Mutating a 90-residue minibinder against a purine nucleoside phosphorylase, one step at a time

The difficulty with this site is that it asks for several kinds of chemistry within a small area. One part is a glycine-rich loop with exposed backbone, which can hydrogen-bond but offers few side chains to grip. Beside it lies a greasy pocket, bordered by a helix that carries acidic residues. Further out are a small hydrophobic patch and a loop where a glutamate and a lysine sit close together, so a charge that suits one may repel the other. A binder has to satisfy all of these at once.

The target is a probable 6-oxopurine nucleoside phosphorylase from Gammaproteobacteria, and the chain used may be only one domain of it. Every structure and binding outcome below is a computed prediction, not a measurement.

Target sequence: MPNKIAVIGGSGFYTMASANNAKALNPVNTPYGSVGGLIEYSMGGHNIVFLARHGGEHKLPPHKINYRANIYALKELGVSHIIAANAVGGIGERCGPGVLVIPDQLIDYTFGREGTFFDSFEDGMSHIDFTYPFEGRVRNALIQASAAFEKEFGSDKVVRNGVYACMQGPRLETAAEIKKLKNDGASLVGMTAMPEAALARELGIDYASICLVVNWAAGLSAGLITLEAINAELEGCVGKAEYLIGQSVNYF
Starting binder sequence: SERRYQAFVVDVYVNMVDLKAEGLSKKEITDRLAKSYGVSKEAMKELVKAGLDFYEKGPTDFNKLFSKFRKVFKEHPGETPAYENFIMLI

In silico complex, binder last:
Amino acid sequence: MPNKIAVIGGSGFYTMASANNAKALNPVNTPYGSVGGLIEYSMGGHNIVFLARHGGEHKLPPHKINYRANIYALKELGVSHIIAANAVGGIGERCGPGVLVIPDQLIDYTFGREGTFFDSFEDGMSHIDFTYPFEGRVRNALIQASAAFEKEFGSDKVVRNGVYACMQGPRLETAAEIKKLKNDGASLVGMTAMPEAALARELGIDYASICLVVNWAAGLSAGLITLEAINAELEGCVGKAEYLIGQSVNYF
Amino acid sequence: SERRYQAFVVDVYVNMVDLKAEGLSKKEITDRLAKSYGVSKEAMKELVKAGLDFYEKGPTDFNKLFSKFRKVFKEHPGETPAYENFIMLI
Repeated sequence: MPNKIAVIGGSGFYTMASANNAKALNPVNTPYGSVGGLIEYSMGGHNIVFLARHGGEHKLPPHKINYRANIYALKELGVSHIIAANAVGGIGERCGPGVLVIPDQLIDYTFGREGTFFDSFEDGMSHIDFTYPFEGRVRNALIQASAAFEKEFGSDKVVRNGVYACMQGPRLETAAEIKKLKNDGASLVGMTAMPEAALARELGIDYASICLVVNWAAGLSAGLITLEAINAELEGCVGKAEYLIGQSVNYF
Repeated sequence: SERRYQAFVVDVYVNMVDLKAEGLSKKEITDRLAKSYGVSKEAMKELVKAGLDFYEKGPTDFNKLFSKFRKVFKEHPGETPAYENFIMLI
């Protein structure tokens, strides 16, 4: 079976999918709910499914996203590889606005999210190994593609490792929370990598993230963190992420 | 920006395809989406017609959809804040 790739991200990535003569899919019904916002398209000889994580109108805040339904639906569509795109705040010195980061580690600070498919061990016990949550073919493809990315945008615009601290949201973090995250070893702060990464691993789907740094995290710069400023910075980062994704399909 | 416009169009389009698959009528889709995106019912009725016609005819060239939606907004210029203020993040 050919490798089927999904891209999970925000509505800013619709332009990548739509520019390749895409097709909207009907919603997929799953035991965990119905999943809409699906577009299928071709890129570099690969069949790719795009899924808008936050649903239509971006109505789902990070803690209300139905991650189980989303990941299950992609598995049912035959997806074996996921490229996740996440907007994040920067904490690490090299992780400033406009930089893309390909993280290699996670710390989960979320609570109350439906984080596993194993609601019972009646059908078999499972404790997935999660030591290296992003290790695999997707991350390797992104790393290989980053060489061309550096030539196009500069070596200061990509960072090839980092720790993603996943916070519950939807409020942004306090300056004291960001100091704590930095002390814990975090390079980035976001709200959408978990339980998504773990659920993908539970279904044997290879998963990695491209993090788009859209602001410095709270207390690390002067000025307000506003949705308009984040959205404006995201527009610049999406173009870079589209380039990186486009180059990465050469290495699948 | 053009990226923001195109993201808005695809978001509206995918949402109307989802609602149609759930069994909603064109009027129900129009009313729901007009409220959700802050667009008048008159303009949204035109957008829904264009989007569902695009879906049912089968071509997947989204440039045609962008052009059709652009024509509707030219006829309803007070509605352009809907896509100008569209949030693409997170």

In the starting model, the binder's first helix does much of the work. Its Arg3 and Arg4 face the target's Glu242 and Glu235, Val14 sits against Gly37 and Ile39, and Asn15 meets Glu57. The binder's C-terminal tail, Phe86 to Ile90, runs past the glycine loop towards the pocket. This design was the first baseline.

The first step combined three mutations: valine 14 to glutamate, phenylalanine 66 to leucine and isoleucine 90 to valine. Next to the baseline, the triple variant was predicted to bind the target worse, so the baseline stayed. Val14 had packed against the target's Gly37 and Ile39, whereas Glu14 hydrogen-bonded to the backbone of Gly56. Residue 66 only grazed Ser18 either way, and Val90 kept its contact with Ala87 and added Leu234. The whole pose shifted, and binder Asp11 lost its contacts with Tyr14. Putting a charge where a greasy side chain had been may have hurt, but the three changes can't be separated here.

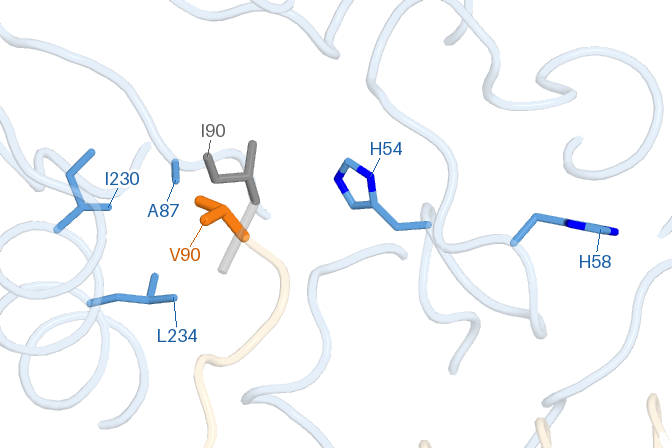
Close-up of isoleucine 90 to valine, old side chain gray, new one orange, with the target's His54, His58, Ala87, Ile230 and Leu234 in blue. Throughout, dashed lines are the polar contacts of just the one model drawn; the text goes by what most predictions agree on, which may be fewer bonds.

Next came leucine 89 to threonine, in the tail. Predicted binding with this mutation improved, and the variant became the new baseline. Leu89 had made only light contact with the target's His54 and His58. Thr89 hydrogen-bonded to Ser11 through both its side chain and its backbone, and its backbone also reached Gly12. The likely reason is polarity: threonine has a hydroxyl to offer this loop, and leucine has nothing equivalent. Binder Asp11 also gained a salt bridge with Lys59, while Ser36 and Tyr37 lost their packing on Glu57.

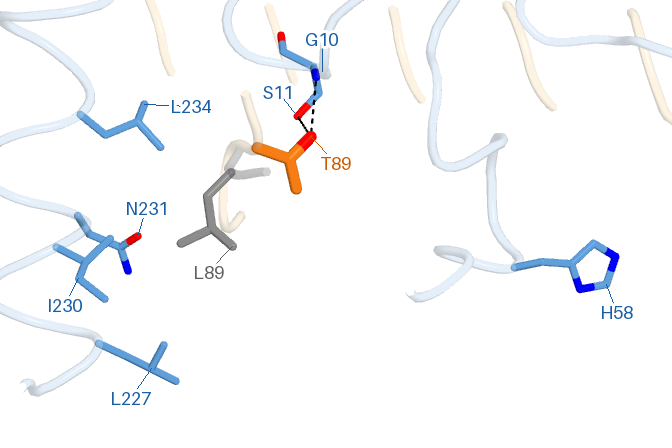
Close-up of leucine 89 to threonine, with the target's Gly10, Ser11, His58, Leu227, Ile230, Asn231 and Leu234.

Alanine 7 to glutamine, on the first helix, was the next step. For this variant, binding was predicted to deteriorate badly versus the baseline, which was kept. Ala7 had been only lightly in touch with Ser11 and Tyr14. Gln7 packed on Gly12 and hydrogen-bonded to its backbone, which looks like a local gain. Nearby, Ser1 lost its hydrogen bond to Glu235 and Arg3 its packing on Val238. The contacts don't account for so large a drop.

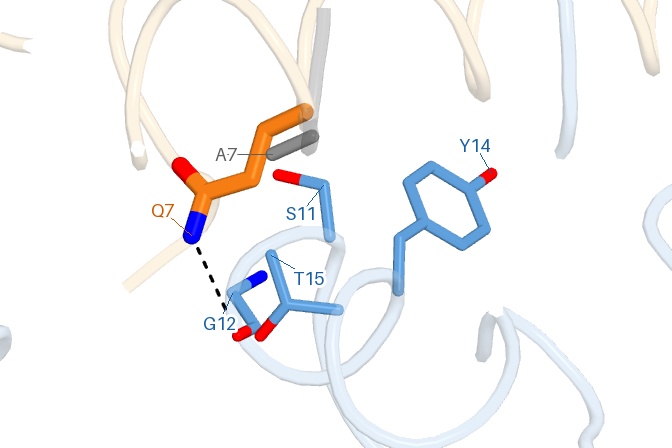
Close-up of alanine 7 to glutamine, with the target's Ser11, Gly12, Tyr14 and Thr15.

The following step changed three charged residues: arginine 3 to lysine, aspartate 11 to lysine and arginine 32 to valine. The model had this variant engaging the target much less strongly than the baseline did, so nothing was carried forward. Lys3 kept the salt bridge with Glu242. Lys11 gave up the one Asp11 had made with Lys59, though it gained a hydrogen bond to the backbone of Glu57. Val32 made no steady contact, where Arg32 had paired with Glu57. The loss of two salt bridges is a reasonable explanation, but the blame can't be divided among the mutations.

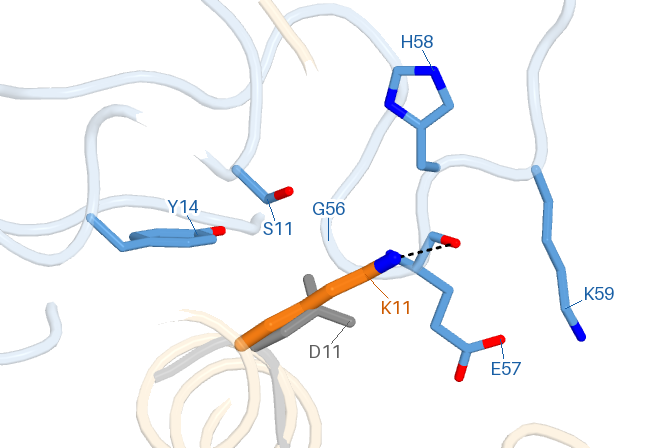
Close-up of aspartate 11 to lysine, with the target's Ser11, Tyr14, Gly56, Glu57, His58 and Lys59.

Then glutamate 56 to aspartate, on the binder's third helix. Next to the baseline, this variant was predicted to bind better, and it became the new baseline. Neither side chain had a steady contact with the target. Elsewhere Arg3 gained packing on Glu235 and Gln6 lost its packing on Thr15. Both residues carry the same charge, and the contacts don't explain the gain.

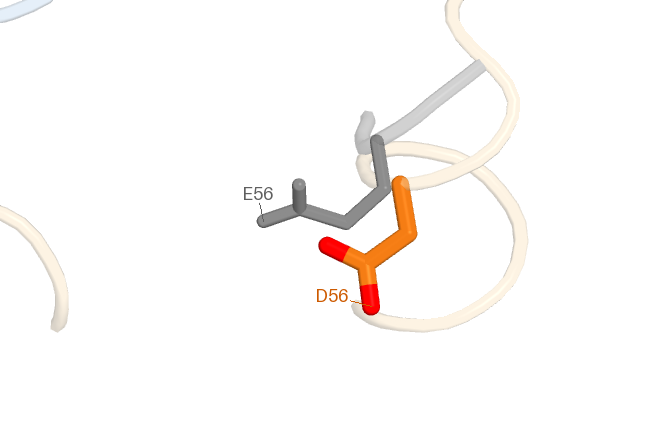
Close-up of glutamate 56 to aspartate, with no target residue close enough to be drawn.

Isoleucine 90 to leucine tested the end of the tail on its own. Predicted binding worsened, and the baseline stayed. Ile90 had packed on Ala85, Asn86, Ala87, Leu212, Leu234 and Val238. Leu90 touched only Ala87, Leu234 and Ile230, and Thr89 next door lost its backbone hydrogen bonds with Ser11 and Gly12. The two side chains are about equally greasy, so the difference probably lies in shape.

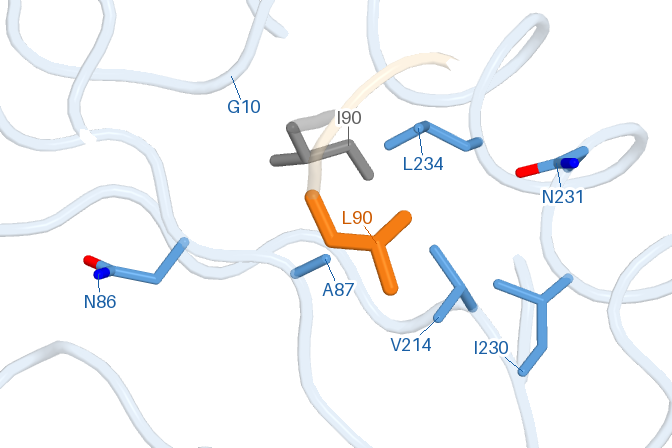
Close-up of isoleucine 90 to leucine, with the target's Gly10, Asn86, Ala87, Val214, Ile230, Asn231 and Leu234.

Arginine 3 to tyrosine: binding was predicted to deteriorate versus the baseline, which was kept. Arg3 had hydrogen-bonded to the backbone of Gly12, packed on Glu235 and formed a salt bridge with Glu242. Tyr3 kept the hydrogen bond and packed more widely, on Gly12, Thr15, Glu235 and Val238, but it has no positive charge to pair with Glu242. That lost charge is the likely cost.

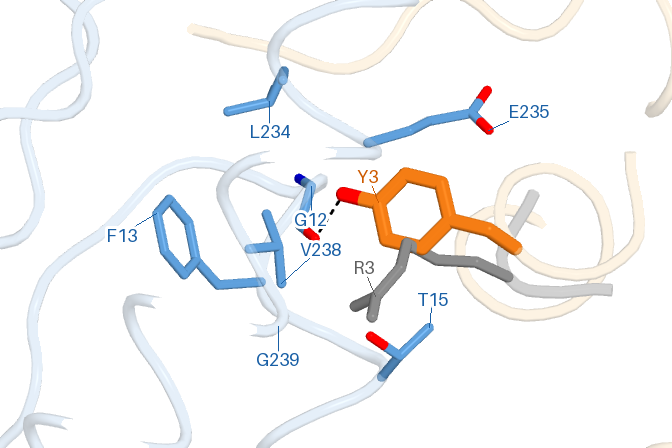
Close-up of arginine 3 to tyrosine, with the target's Gly12, Phe13, Thr15, Leu234, Glu235, Val238 and Gly239.

The next step joined alanine 21 to glutamate, threonine 89 to isoleucine and isoleucine 90 to glutamate. This variant was predicted to engage the target far less strongly than the baseline did, and it was dropped. Ile89 lost every hydrogen bond Thr89 had made with Ser11 and Gly12, and packed on His58 instead. Glu90 found a salt bridge with Arg53 but kept only Asn86 and Ala87 from the pocket. Glu21 still touched Pro27 but not Asn26. Taken together, the tail probably had its polar and greasy roles reversed, though no single mutation can be blamed.

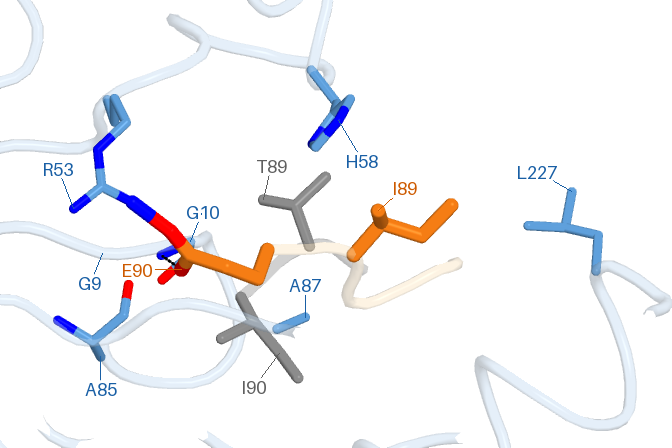
Close-up of isoleucine 90 to glutamate and threonine 89 to isoleucine, with the target's Gly9, Gly10, Arg53, His58, Ala85, Ala87 and Leu227.

Leucine 33 to valine, on the second helix, followed. Next to the baseline, the variant was predicted to bind worse, so the baseline stayed. Residue 33 made no steady contact before or after. Elsewhere, Asp11 exchanged its salt bridge with Lys59 for a hydrogen bond to the backbone of Glu57, and Asn15 lost contacts with Gly56 and Glu57. Why a change at residue 33 would bring this about isn't visible from the contacts.

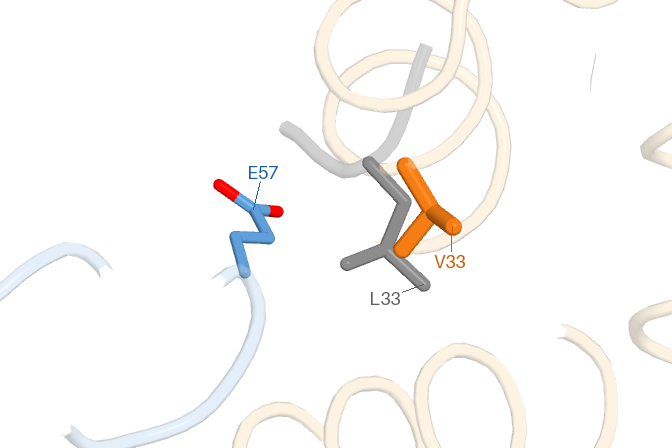
Close-up of leucine 33 to valine, with the target's Glu57.

Phenylalanine 62 to tyrosine came next. Predicted binding held at about the baseline's level, so the mutation was not adopted. Phe62 had packed on Ser18 and Ala22. Tyr62 kept both, added Asn21 and hydrogen-bonded to the backbone of Ala22, while binder Tyr55 lost its hydrogen bond to Asn26. The gain and the loss may have roughly cancelled.

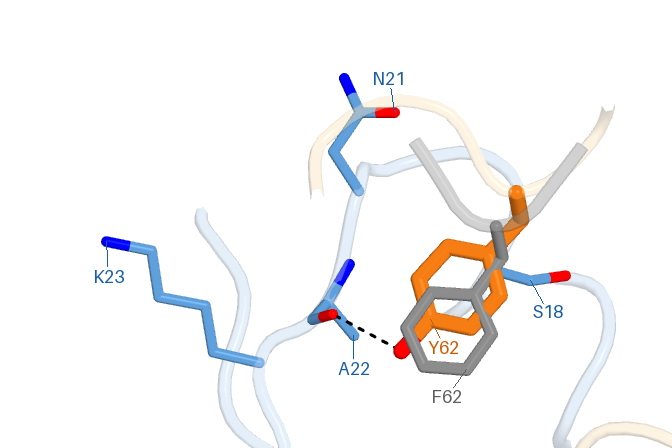
Close-up of phenylalanine 62 to tyrosine, with the target's Ser18, Asn21, Ala22 and Lys23.

Another triple brought back alanine 7 to glutamine, now with proline 59 to glutamate and methionine 88 to isoleucine. The combination was predicted to bind better than the baseline, and it became the new baseline. Gln7 again packed on Gly12 and hydrogen-bonded to its backbone. Ile88 kept Met88's contacts with Gly12, Leu234 and Glu235 and added Ser11. Residue 59 stayed only lightly in touch with Ala22, and Arg3 now formed a salt bridge with Glu235. The extra packing by Ile88 may have helped, but the gain belongs to the set, particularly as glutamine 7 alone had done so poorly on an earlier baseline.

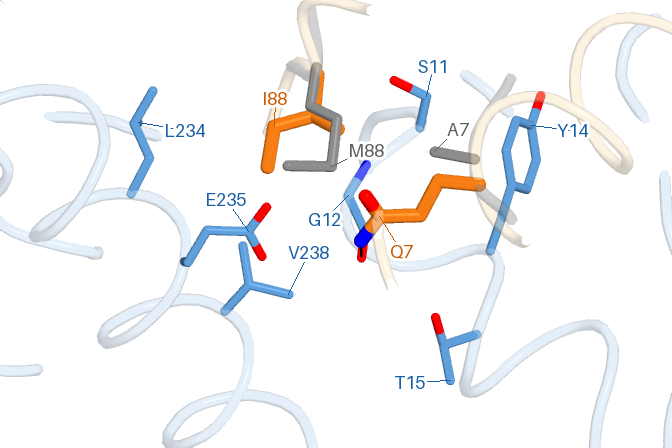
Close-up of methionine 88 to isoleucine and alanine 7 to glutamine, with the target's Ser11, Gly12, Tyr14, Thr15, Leu234, Glu235 and Val238.

Asparagine 15 to lysine, valine 17 to leucine and isoleucine 88 to threonine were then made together. For this variant, binding was predicted to deteriorate sharply versus the baseline, which was retained. Lys15 still reached Gly56 and Glu57, but it brought a positive charge close to Lys59. Leu17 made less of Ala24 than Val17 had, and Thr88 lost contact with Leu234 and Glu235. Repulsion at Lys59 and weaker packing both fit the result, and the data can't rank them.

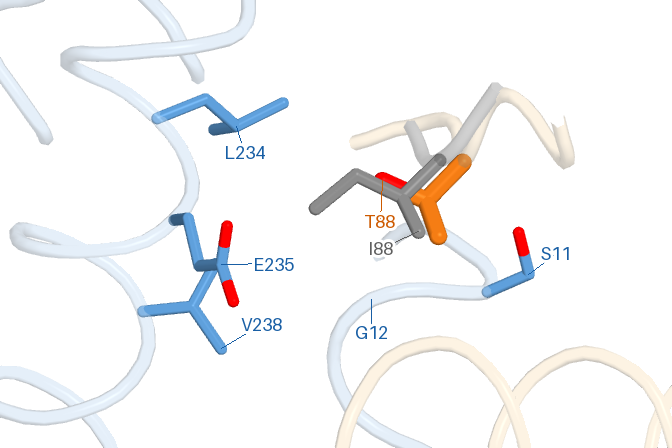
Close-up of isoleucine 88 to threonine, with the target's Ser11, Gly12, Leu234, Glu235 and Val238.

Phenylalanine 62 to tyrosine was tried again on the newer baseline. This time the variant was predicted to engage the target less strongly than the baseline did, and it was left out. Tyr62 made the same new contacts with Asn21 and Ala22 as before. However, Arg3 lost its salt bridge with Glu235, Tyr37 its packing on Glu57, and Thr60 its backbone hydrogen bonds with Ala22. Those losses may outweigh one added hydroxyl.

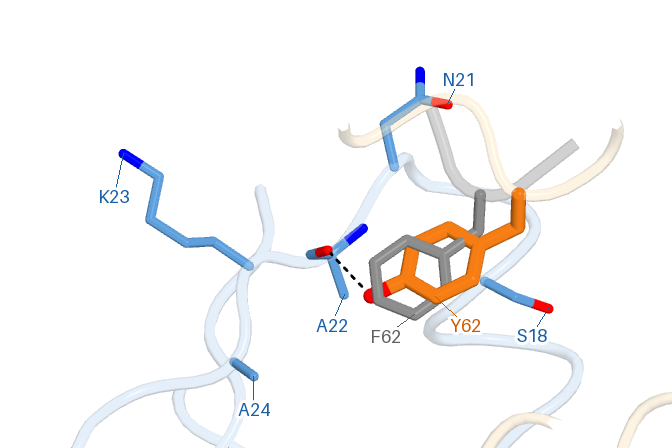
Close-up of phenylalanine 62 to tyrosine, with the target's Ser18, Asn21, Ala22, Lys23 and Ala24.

Valine 14 to glutamate also returned, this time alone. Next to the baseline, it was predicted to bind far worse, and the baseline stood. Glu14 still packed on Gly37 and Ile39 and even hydrogen-bonded to the backbone of Gly37 and Leu38. Thr60 lost its contacts with Ala22, and Tyr37 its packing on Glu57. The likeliest cost is a charge held against greasy Ile39.

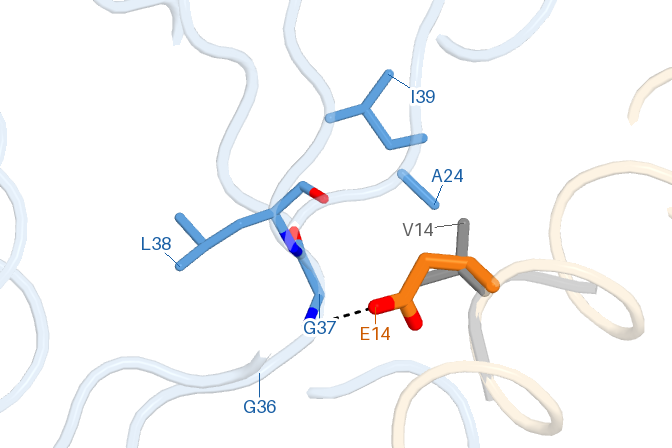
Close-up of valine 14 to glutamate, with the target's Ala24, Gly36, Gly37, Leu38 and Ile39.

The best design overall was therefore the one carrying glutamine 7, aspartate 56, glutamate 59, isoleucine 88 and threonine 89. It was predicted to bind far better than the starting design.

Best binder sequence: SERRYQQFVVDVYVNMVDLKAEGLSKKEITDRLAKSYGVSKEAMKELVKAGLDFYDKGETDFNKLFSKFRKVFKEHPGETPAYENFIITI

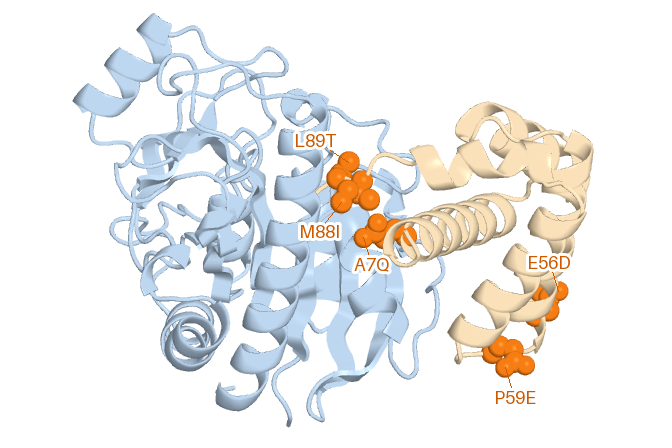
The whole final complex, target pale blue and binder pale orange, with the side chains that differ from the start as orange spheres.

So what does this target want? The predictions favor a tail that alternates its chemistry. Position 89 should be small and polar, to hydrogen-bond with the target's Ser11 and Gly12. Position 90 should be isoleucine, filling the pocket around Ala87, Leu212, Leu234 and Val238: leucine did worse there alone, and valine and glutamate did worse in combinations. Isoleucine also looks suitable at 88, though it was only tested alongside other changes.

On the first helix, position 3 wants a positive charge for Glu235 and Glu242, and arginine is the safest choice. Position 14 wants a greasy side chain against Ile39, and glutamate should be avoided. Around Glu57 and Lys59, the predictions favor keeping Asp11, Asn15 and Arg32, and they caution against lysine at 11 or 15, although those lysines were never tested alone. Phe62 is best left as it is, since tyrosine never helped.

Glutamine 7 depends on its context, so it should be tested with its partners. Positions 33 and 56 are a reminder that residues without target contacts can still shift the prediction, for reasons the contacts don't show.